Shaping a minibinder against ribosomal protein S14

The starting design is a 66-residue minibinder whose third strand lies alongside a stretch of its target, 30S ribosomal protein S14 from Bifidobacterium callimiconis.

Starting design: SAENLSPEDIKKLKEKAKEQYKDEIEEAKENGIRELTLYVEGDDGEIYEVEAQIFGNYHLQVKIKV

Target: MTWEKSNEEYQNTVSTFPFTLRNGDSFPNNMSDDGGKSTLYAEGWGQDQAYFYWECSTERYILDNHQTDSAGTQEALNDLRKMTETNWYKTYIEDPDNNFVNDVITPAGLGDVSMLQEFYQSDCIWYRKINNIN

The two are predicted to dock like this:
Amino acid sequence: MTWEKSNEEYQNTVSTFPFTLRNGDSFPNNMSDDGGKSTLYAEGWGQDQAYFYWECSTERYILDNHQTDSAGTQEALNDLRKMTETNWYKTYIEDPDNNFVNDVITPAGLGDVSMLQEFYQSDCIWYRKINNIN
Amino acid sequence: SAENLSPEDIKKLKEKAKEQYKDEIEEAKENGIRELTLYVEGDDGEIYEVEAQIFGNYHLQVKIKV
């Protein structure tokens, strides 16, 4: 796909997105990379940008609030679990054993957010840049 | 340079990259490295610069420099 077609995939995914953002966040109007004519994108790149942006919003909420908002944290963790059941996750994510649930979600529900913190640090650089977070 | 790659061609390059660089991808996941530049021969015999993005430990997506 060209950047323009990948960005259309992103925008379509956002317009039908099944979960709510947190922290007062909003989706960017466009995906992160202007690509130009010298770059071609795999099918699903735009879907990835939408889902990972939402995941980062949700991980940030959990990391910031898990000690003070047990109900909101549980709701956020439940949405992350539902993310693993989407057609997007089944199509593009290679996680047949539900390791994201077992290694990240379940421990976070018990107060161990160490893996969730690690994913947020490594995967959410664009999310943090857009939202002016260090 | 600029080649006309179909979505199917890009998918093949992605699968070749995953197979050829399996150990490097797993090492990158373990070390928190989220971007790799990989070089993959297409069915046309040309070498493509494949930029791989890794999300968490469970996802790799690609874009191709043409």

That strand makes backbone hydrogen bonds with target S38, L40, A42 and E94, while its side chains reach target W45, D48 and F52. Binder L5 and I10 cover target L40, and binder K18 and R34 form salt bridges with target E94 and D123. All structures and binding changes here are computed predictions, and none has been measured. Each step makes one or more swaps in the running best.

What does I64→V do in the third strand, where the isoleucine's backbone bonds to target L40? Predicted affinity is essentially unchanged, and the starting design stays. Valine keeps the bond, so the extra methyl group seems to matter little.

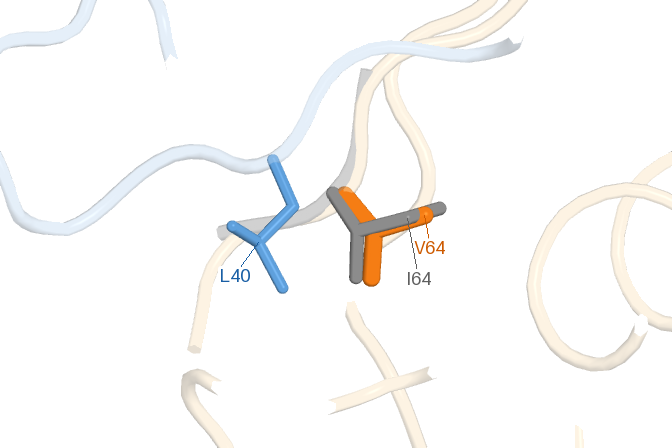
I64→V beside target L40, with the old side chain gray, the new one orange and target residues blue. Dashes in these pictures mark polar contacts in a single prediction; a bond that most other predictions lack is treated as absent in the text.

How do Y58→K and Q61→A fare together? The tyrosine bonds to the backbone of target E94 and rests against D95, N99, F100 and F119, while the glutamine touches target W45 and hydrogen-bonds to D48. The pair is disfavored by the calculation. Lysine only grazes E94, and alanine keeps W45 but cannot bond to D48. Either loss could be responsible.

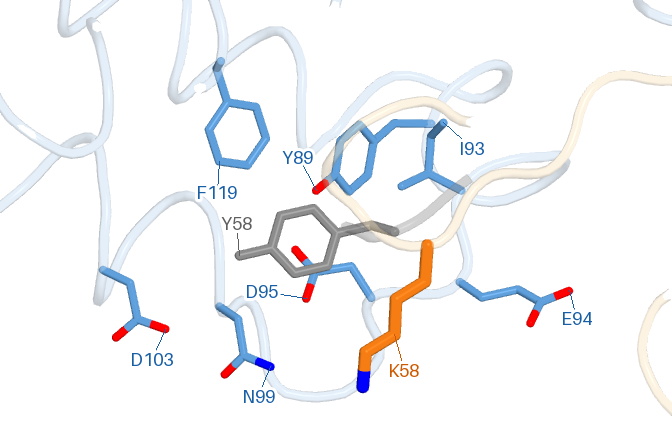
Y58→K with target E94, D95, N99 and F119.

What follows from G32→L, at a loop glycine that only brushes target S122? Predicted affinity increases, and this becomes the running best. Leucine settles against target E118 and F119. Covering that surface with a nonpolar side chain probably outweighs the hydrogen bond that binder R34 loses to target S122.

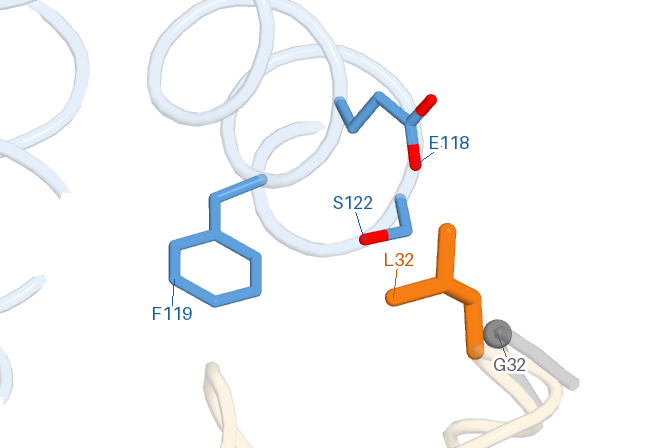
G32→L with target E118, F119 and S122.

What about L32→I with K65→T, where the leucine meets target E118 and F119 and the third-strand lysine hydrogen-bonds to target T39? Predicted affinity is far lower. Isoleucine touches target S122 instead, and threonine loses the T39 bond, hardly reaching target S38. Branching near the backbone may fit position 32 poorly, though the swaps are not separated.

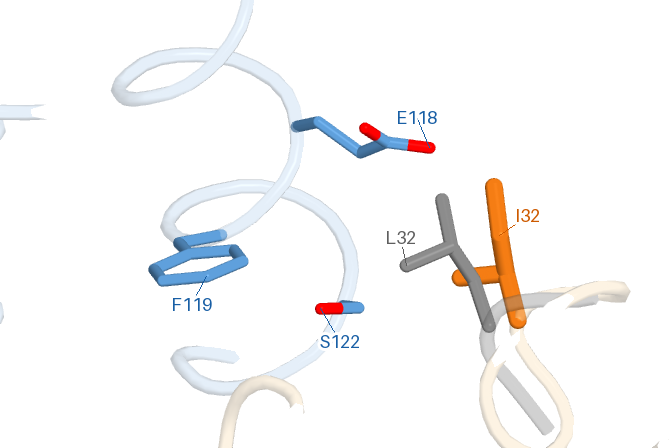
L32→I with target E118, F119 and S122.

How does I10→K play out in the first helix, where isoleucine lies against target L40 and A42? The calculation strongly disfavors it. Lysine gives up that packing and only skims target M1 and Y41. A charged group is probably ill suited to this nonpolar patch.

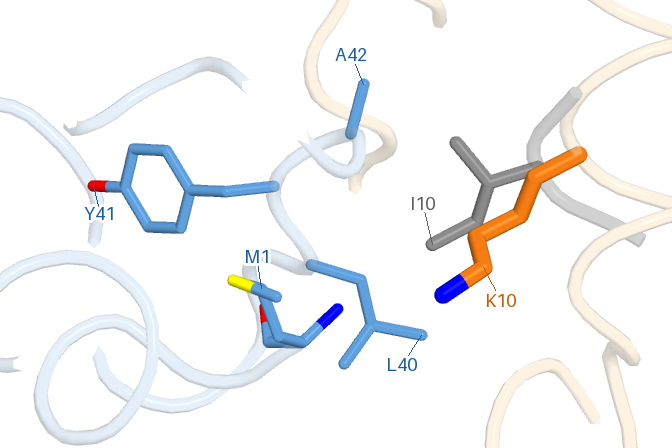
I10→K with target M1, L40, Y41 and A42.

What happens with L5→I and L32→E, changing loop leucines that contact target L40 and target E118 and F119, respectively? Predicted affinity decreases. Isoleucine still reaches L40, but glutamate loses the leucine's packing and puts a negative charge near E118. That makes position 32 the likelier cause, without proving it.

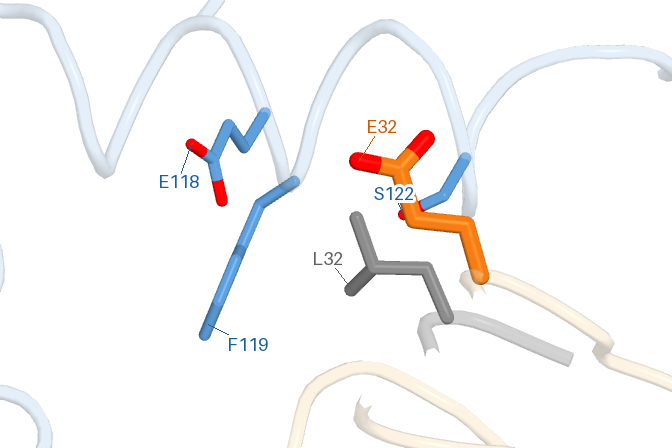
L32→E with target E118, F119 and S122.

Where do F55→Q and I64→Y lead? The second-strand phenylalanine touches target F52 and D123, and the isoleucine bonds to the backbone of target L40. Predicted affinity decreases sharply. Glutamine keeps the same neighbors, while tyrosine keeps the backbone bond and adds side-chain contact with L40. Binder L5 and I10 both lose L40, so the bulky ring may be crowding them out, although the glutamine could also contribute.

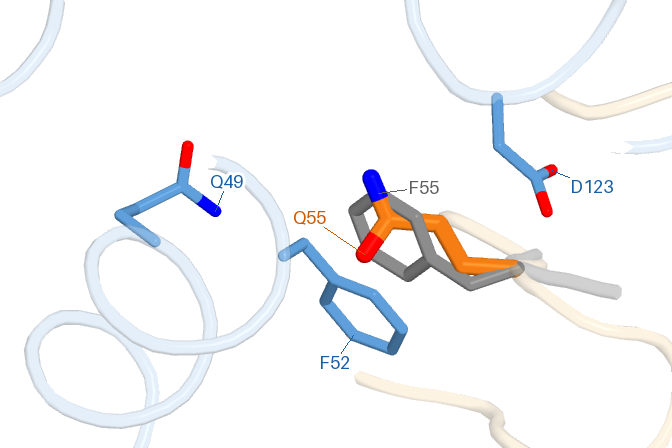
F55→Q with target Q49, F52 and D123.

What does I64→V do now that the binder carries L32, with the isoleucine still bonded to target L40? Predicted affinity again holds about level, and the swap is not kept. The backbone bond persists, and either side chain appears to fit.

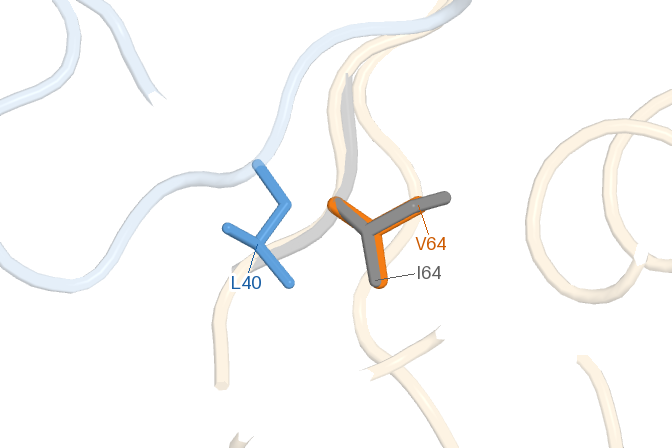
I64→V beside target L40.

What comes of Q61→F, given that the glutamine touches target W45 and hydrogen-bonds to D48? Predicted affinity is lower. The ring contacts target W45 and F52 but offers D48 no partner. Added aromatic contact apparently fails to repay the lost bond, which alanine also lacked.

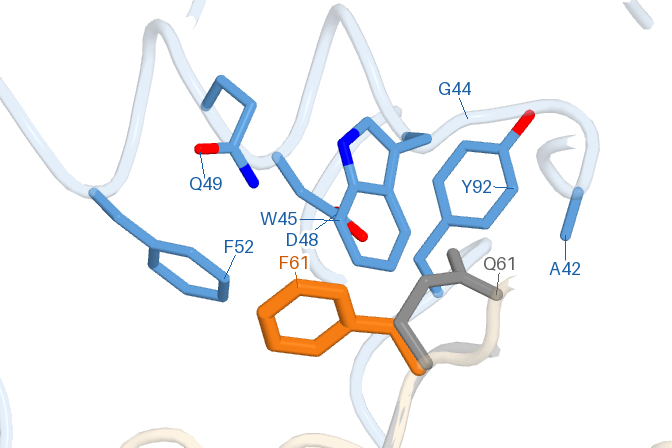
Q61→F with target W45, D48 and F52.

How does the design respond to E30→K and L32→G? The helix glutamate has no lasting target contact, while the leucine sits against target E118 and F119. The calculation disfavors the combination. Neither new residue holds on to the target, though binder R34 regains its bond to target S122. Undoing the earlier leucine gain is probably explanation enough.

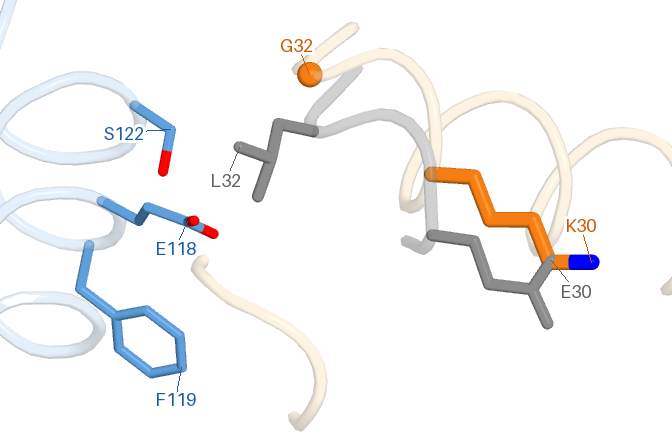
L32→G and E30→K with target E118, F119 and S122.

What is the effect of R34→H with Y58→L? The loop arginine touches target S122 and forms a salt bridge with D123, and the tyrosine spans target D95, N99, F100 and F119. Predicted affinity decreases. Histidine scarcely reaches S122 or D123. Leucine keeps the backbone bond to target E94 and contact with D95 and F100, but misses N99 and F119. Both losses may count.

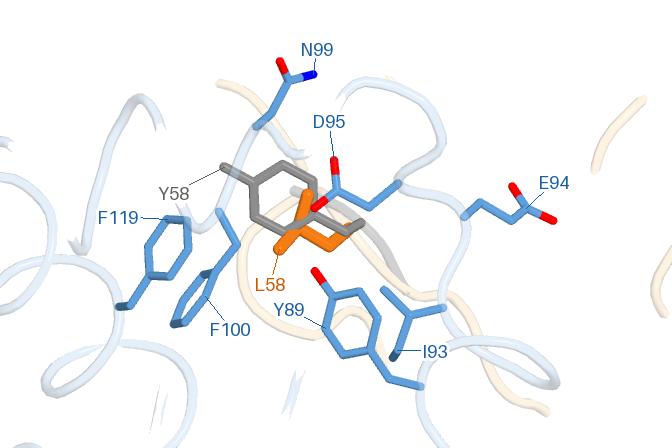
Y58→L with target E94, D95, N99, F100 and F119.

And R34→V alone, at the arginine that meets target S122 and pairs with D123? This swap is disfavored by the calculation. Valine touches S122 but loses the salt bridge, and binder N57 slips off target F119. The position seems to need a long, positive side chain.

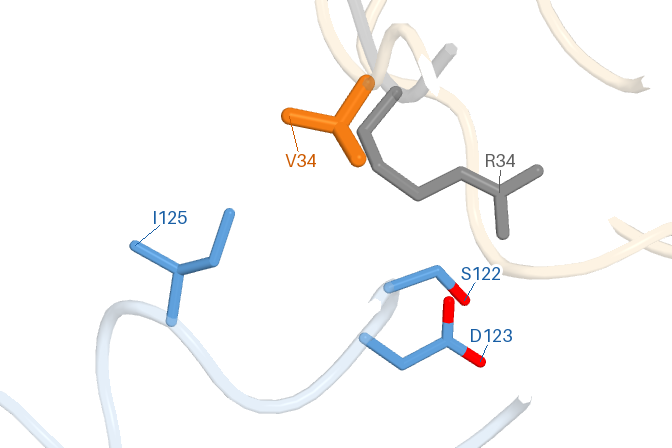
R34→V with target S122, D123 and I125.

How do Q53→Y and K63→W turn out? The second-strand glutamine touches target W45, while the third-strand lysine lies along target T39, Y41 and W45 and forms a salt bridge with target D34. Predicted affinity is much lower. Both rings keep the old packing partners, and tryptophan adds target G35, but the salt bridge is gone. Lost charge pairing or extra bulk around W45 could explain it.

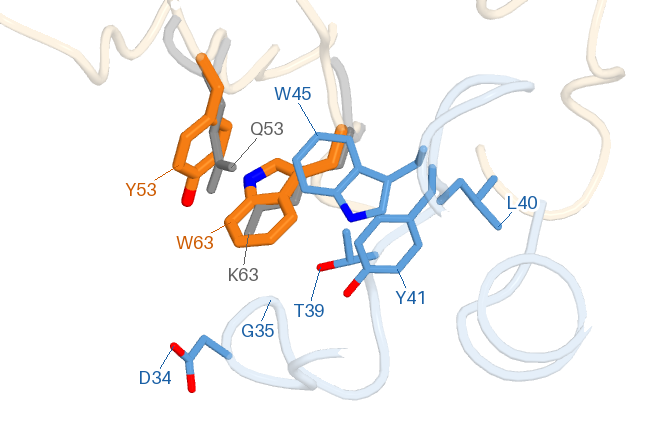
K63→W and Q53→Y with target D34, T39, Y41 and W45.

What do L32→V and F55→W bring, where leucine contacts target E118 and F119 and phenylalanine contacts target F52 and D123? Predicted affinity is lower. Tryptophan keeps those neighbors, but valine, like isoleucine before it, moves to target S122. Binder N57 also loses target F119, so uncovering that ring is a plausible cause, though the tryptophan may share in it.

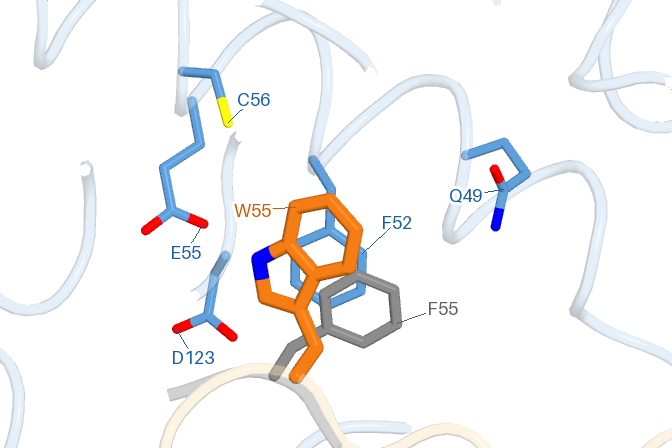
F55→W with target Q49, F52 and D123.

What about F55→K with I64→V, at the phenylalanine beside target F52 and D123 and the isoleucine bonded to target L40? The pair is favored by the calculation and becomes the running best. Lysine keeps both neighbors and adds a hydrogen bond to the backbone of D123, although binder Y58 loses target F119 and binder H59 loses target Y92. Because valine alone made no clear difference, lysine probably supplies the gain, its long chain lying along F52 and its positive tip suiting an acidic surface.

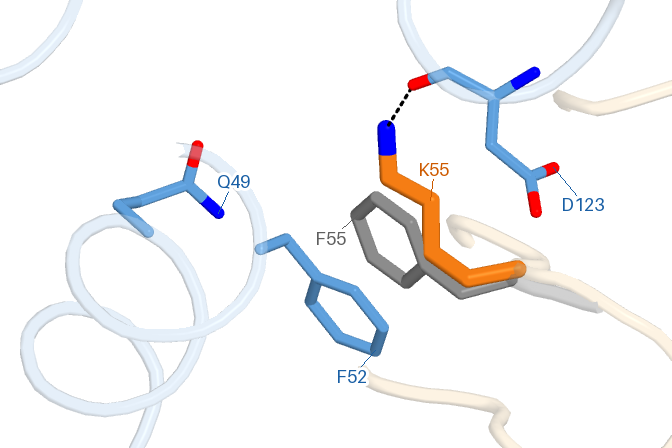
F55→K with target Q49, F52 and D123.

What does S6→T do at a loop serine with no steady hold on the target? Predicted affinity stays much the same, and serine remains. Threonine makes no lasting contact either, as expected for a small change off the interface.

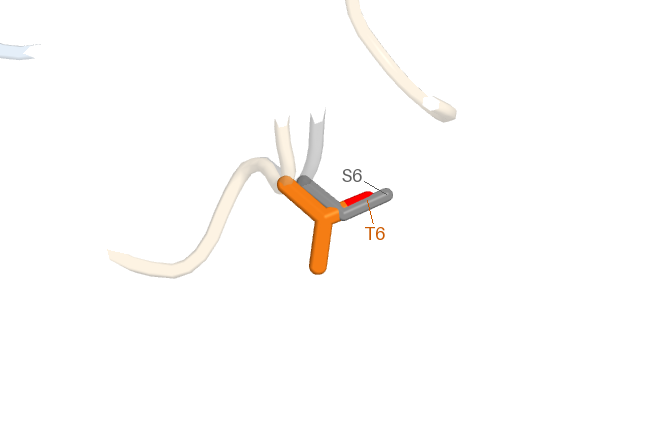
S6→T, with no target residue close enough to be drawn.

How do P7→D in the first helix and E51→T in the second strand fare, when neither old residue steadily touches the target? Predicted affinity is higher, giving a new running best. Aspartate hydrogen-bonds to the backbone of target M1, though it also sits near the like-charged target E43, and threonine stays out of contact. The new bond may help, as may removing a glutamate near an acidic target, but neither swap is tested alone.

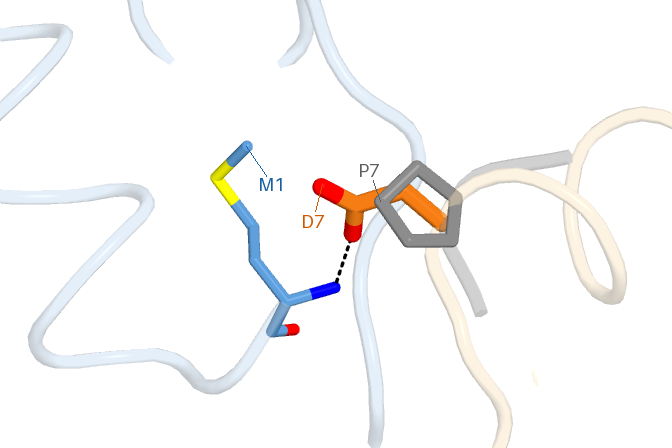
P7→D with target M1.

What results from R34→L and K63→N, at residues that form salt bridges with target D123 and target D34, respectively? The calculation strongly disfavors them. Leucine only brushes target S122, D123 and I125, while asparagine keeps the lysine's contacts with target T39, Y41 and W45. Both salt bridges vanish, which likely explains the drop.

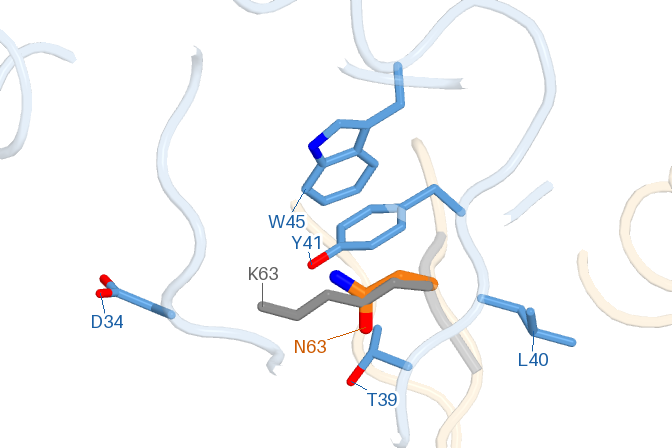
K63→N with target D34, T39, Y41 and W45.

The best design overall carries P7→D, G32→L, E51→T, F55→K and I64→V. Its predicted affinity is far higher than the starting design's, and its interface is modelled with confidence.

Final design: SAENLSDEDIKKLKEKAKEQYKDEIEEAKENLIRELTLYVEGDDGEIYEVTAQIKGNYHLQVKVKV

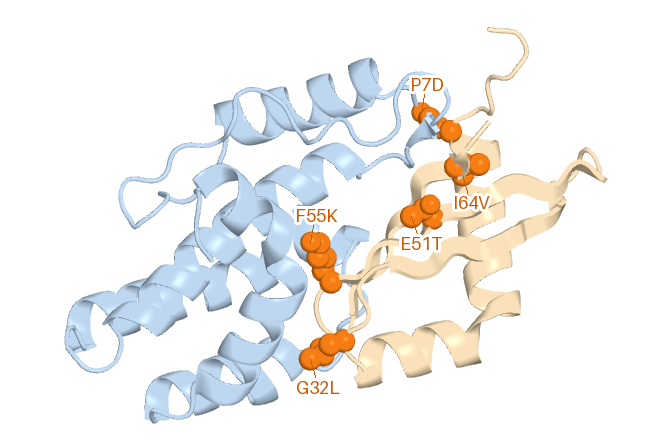
The final complex, with the target pale blue, the binder pale orange and side chains that differ from the start as orange spheres.

The predictions favor a binder that keeps its third strand bonded to the backbone of target S38, L40, A42 and E94. Around target L40 they favor nonpolar side chains, with isoleucine at binder position 10 and valine or isoleucine at 64. Binder position 32 does best with leucine against target E118 and F119. Positive side chains suit the acidic rim: binder R34 and K55 near target D123, and probably binder K63 near target D34. Binder Q61 supplies a hydrogen bond to target D48, while the support for binder Y58, D7 and T51 comes only from paired swaps.

The calculation argues against lysine at binder position 10, against removing the salt bridges, and against trading the glutamine at 61 for a nonpolar ring. With less certainty, it also disfavors glutamate, valine or isoleucine at binder position 32 and bulky aromatics at 63 or 64.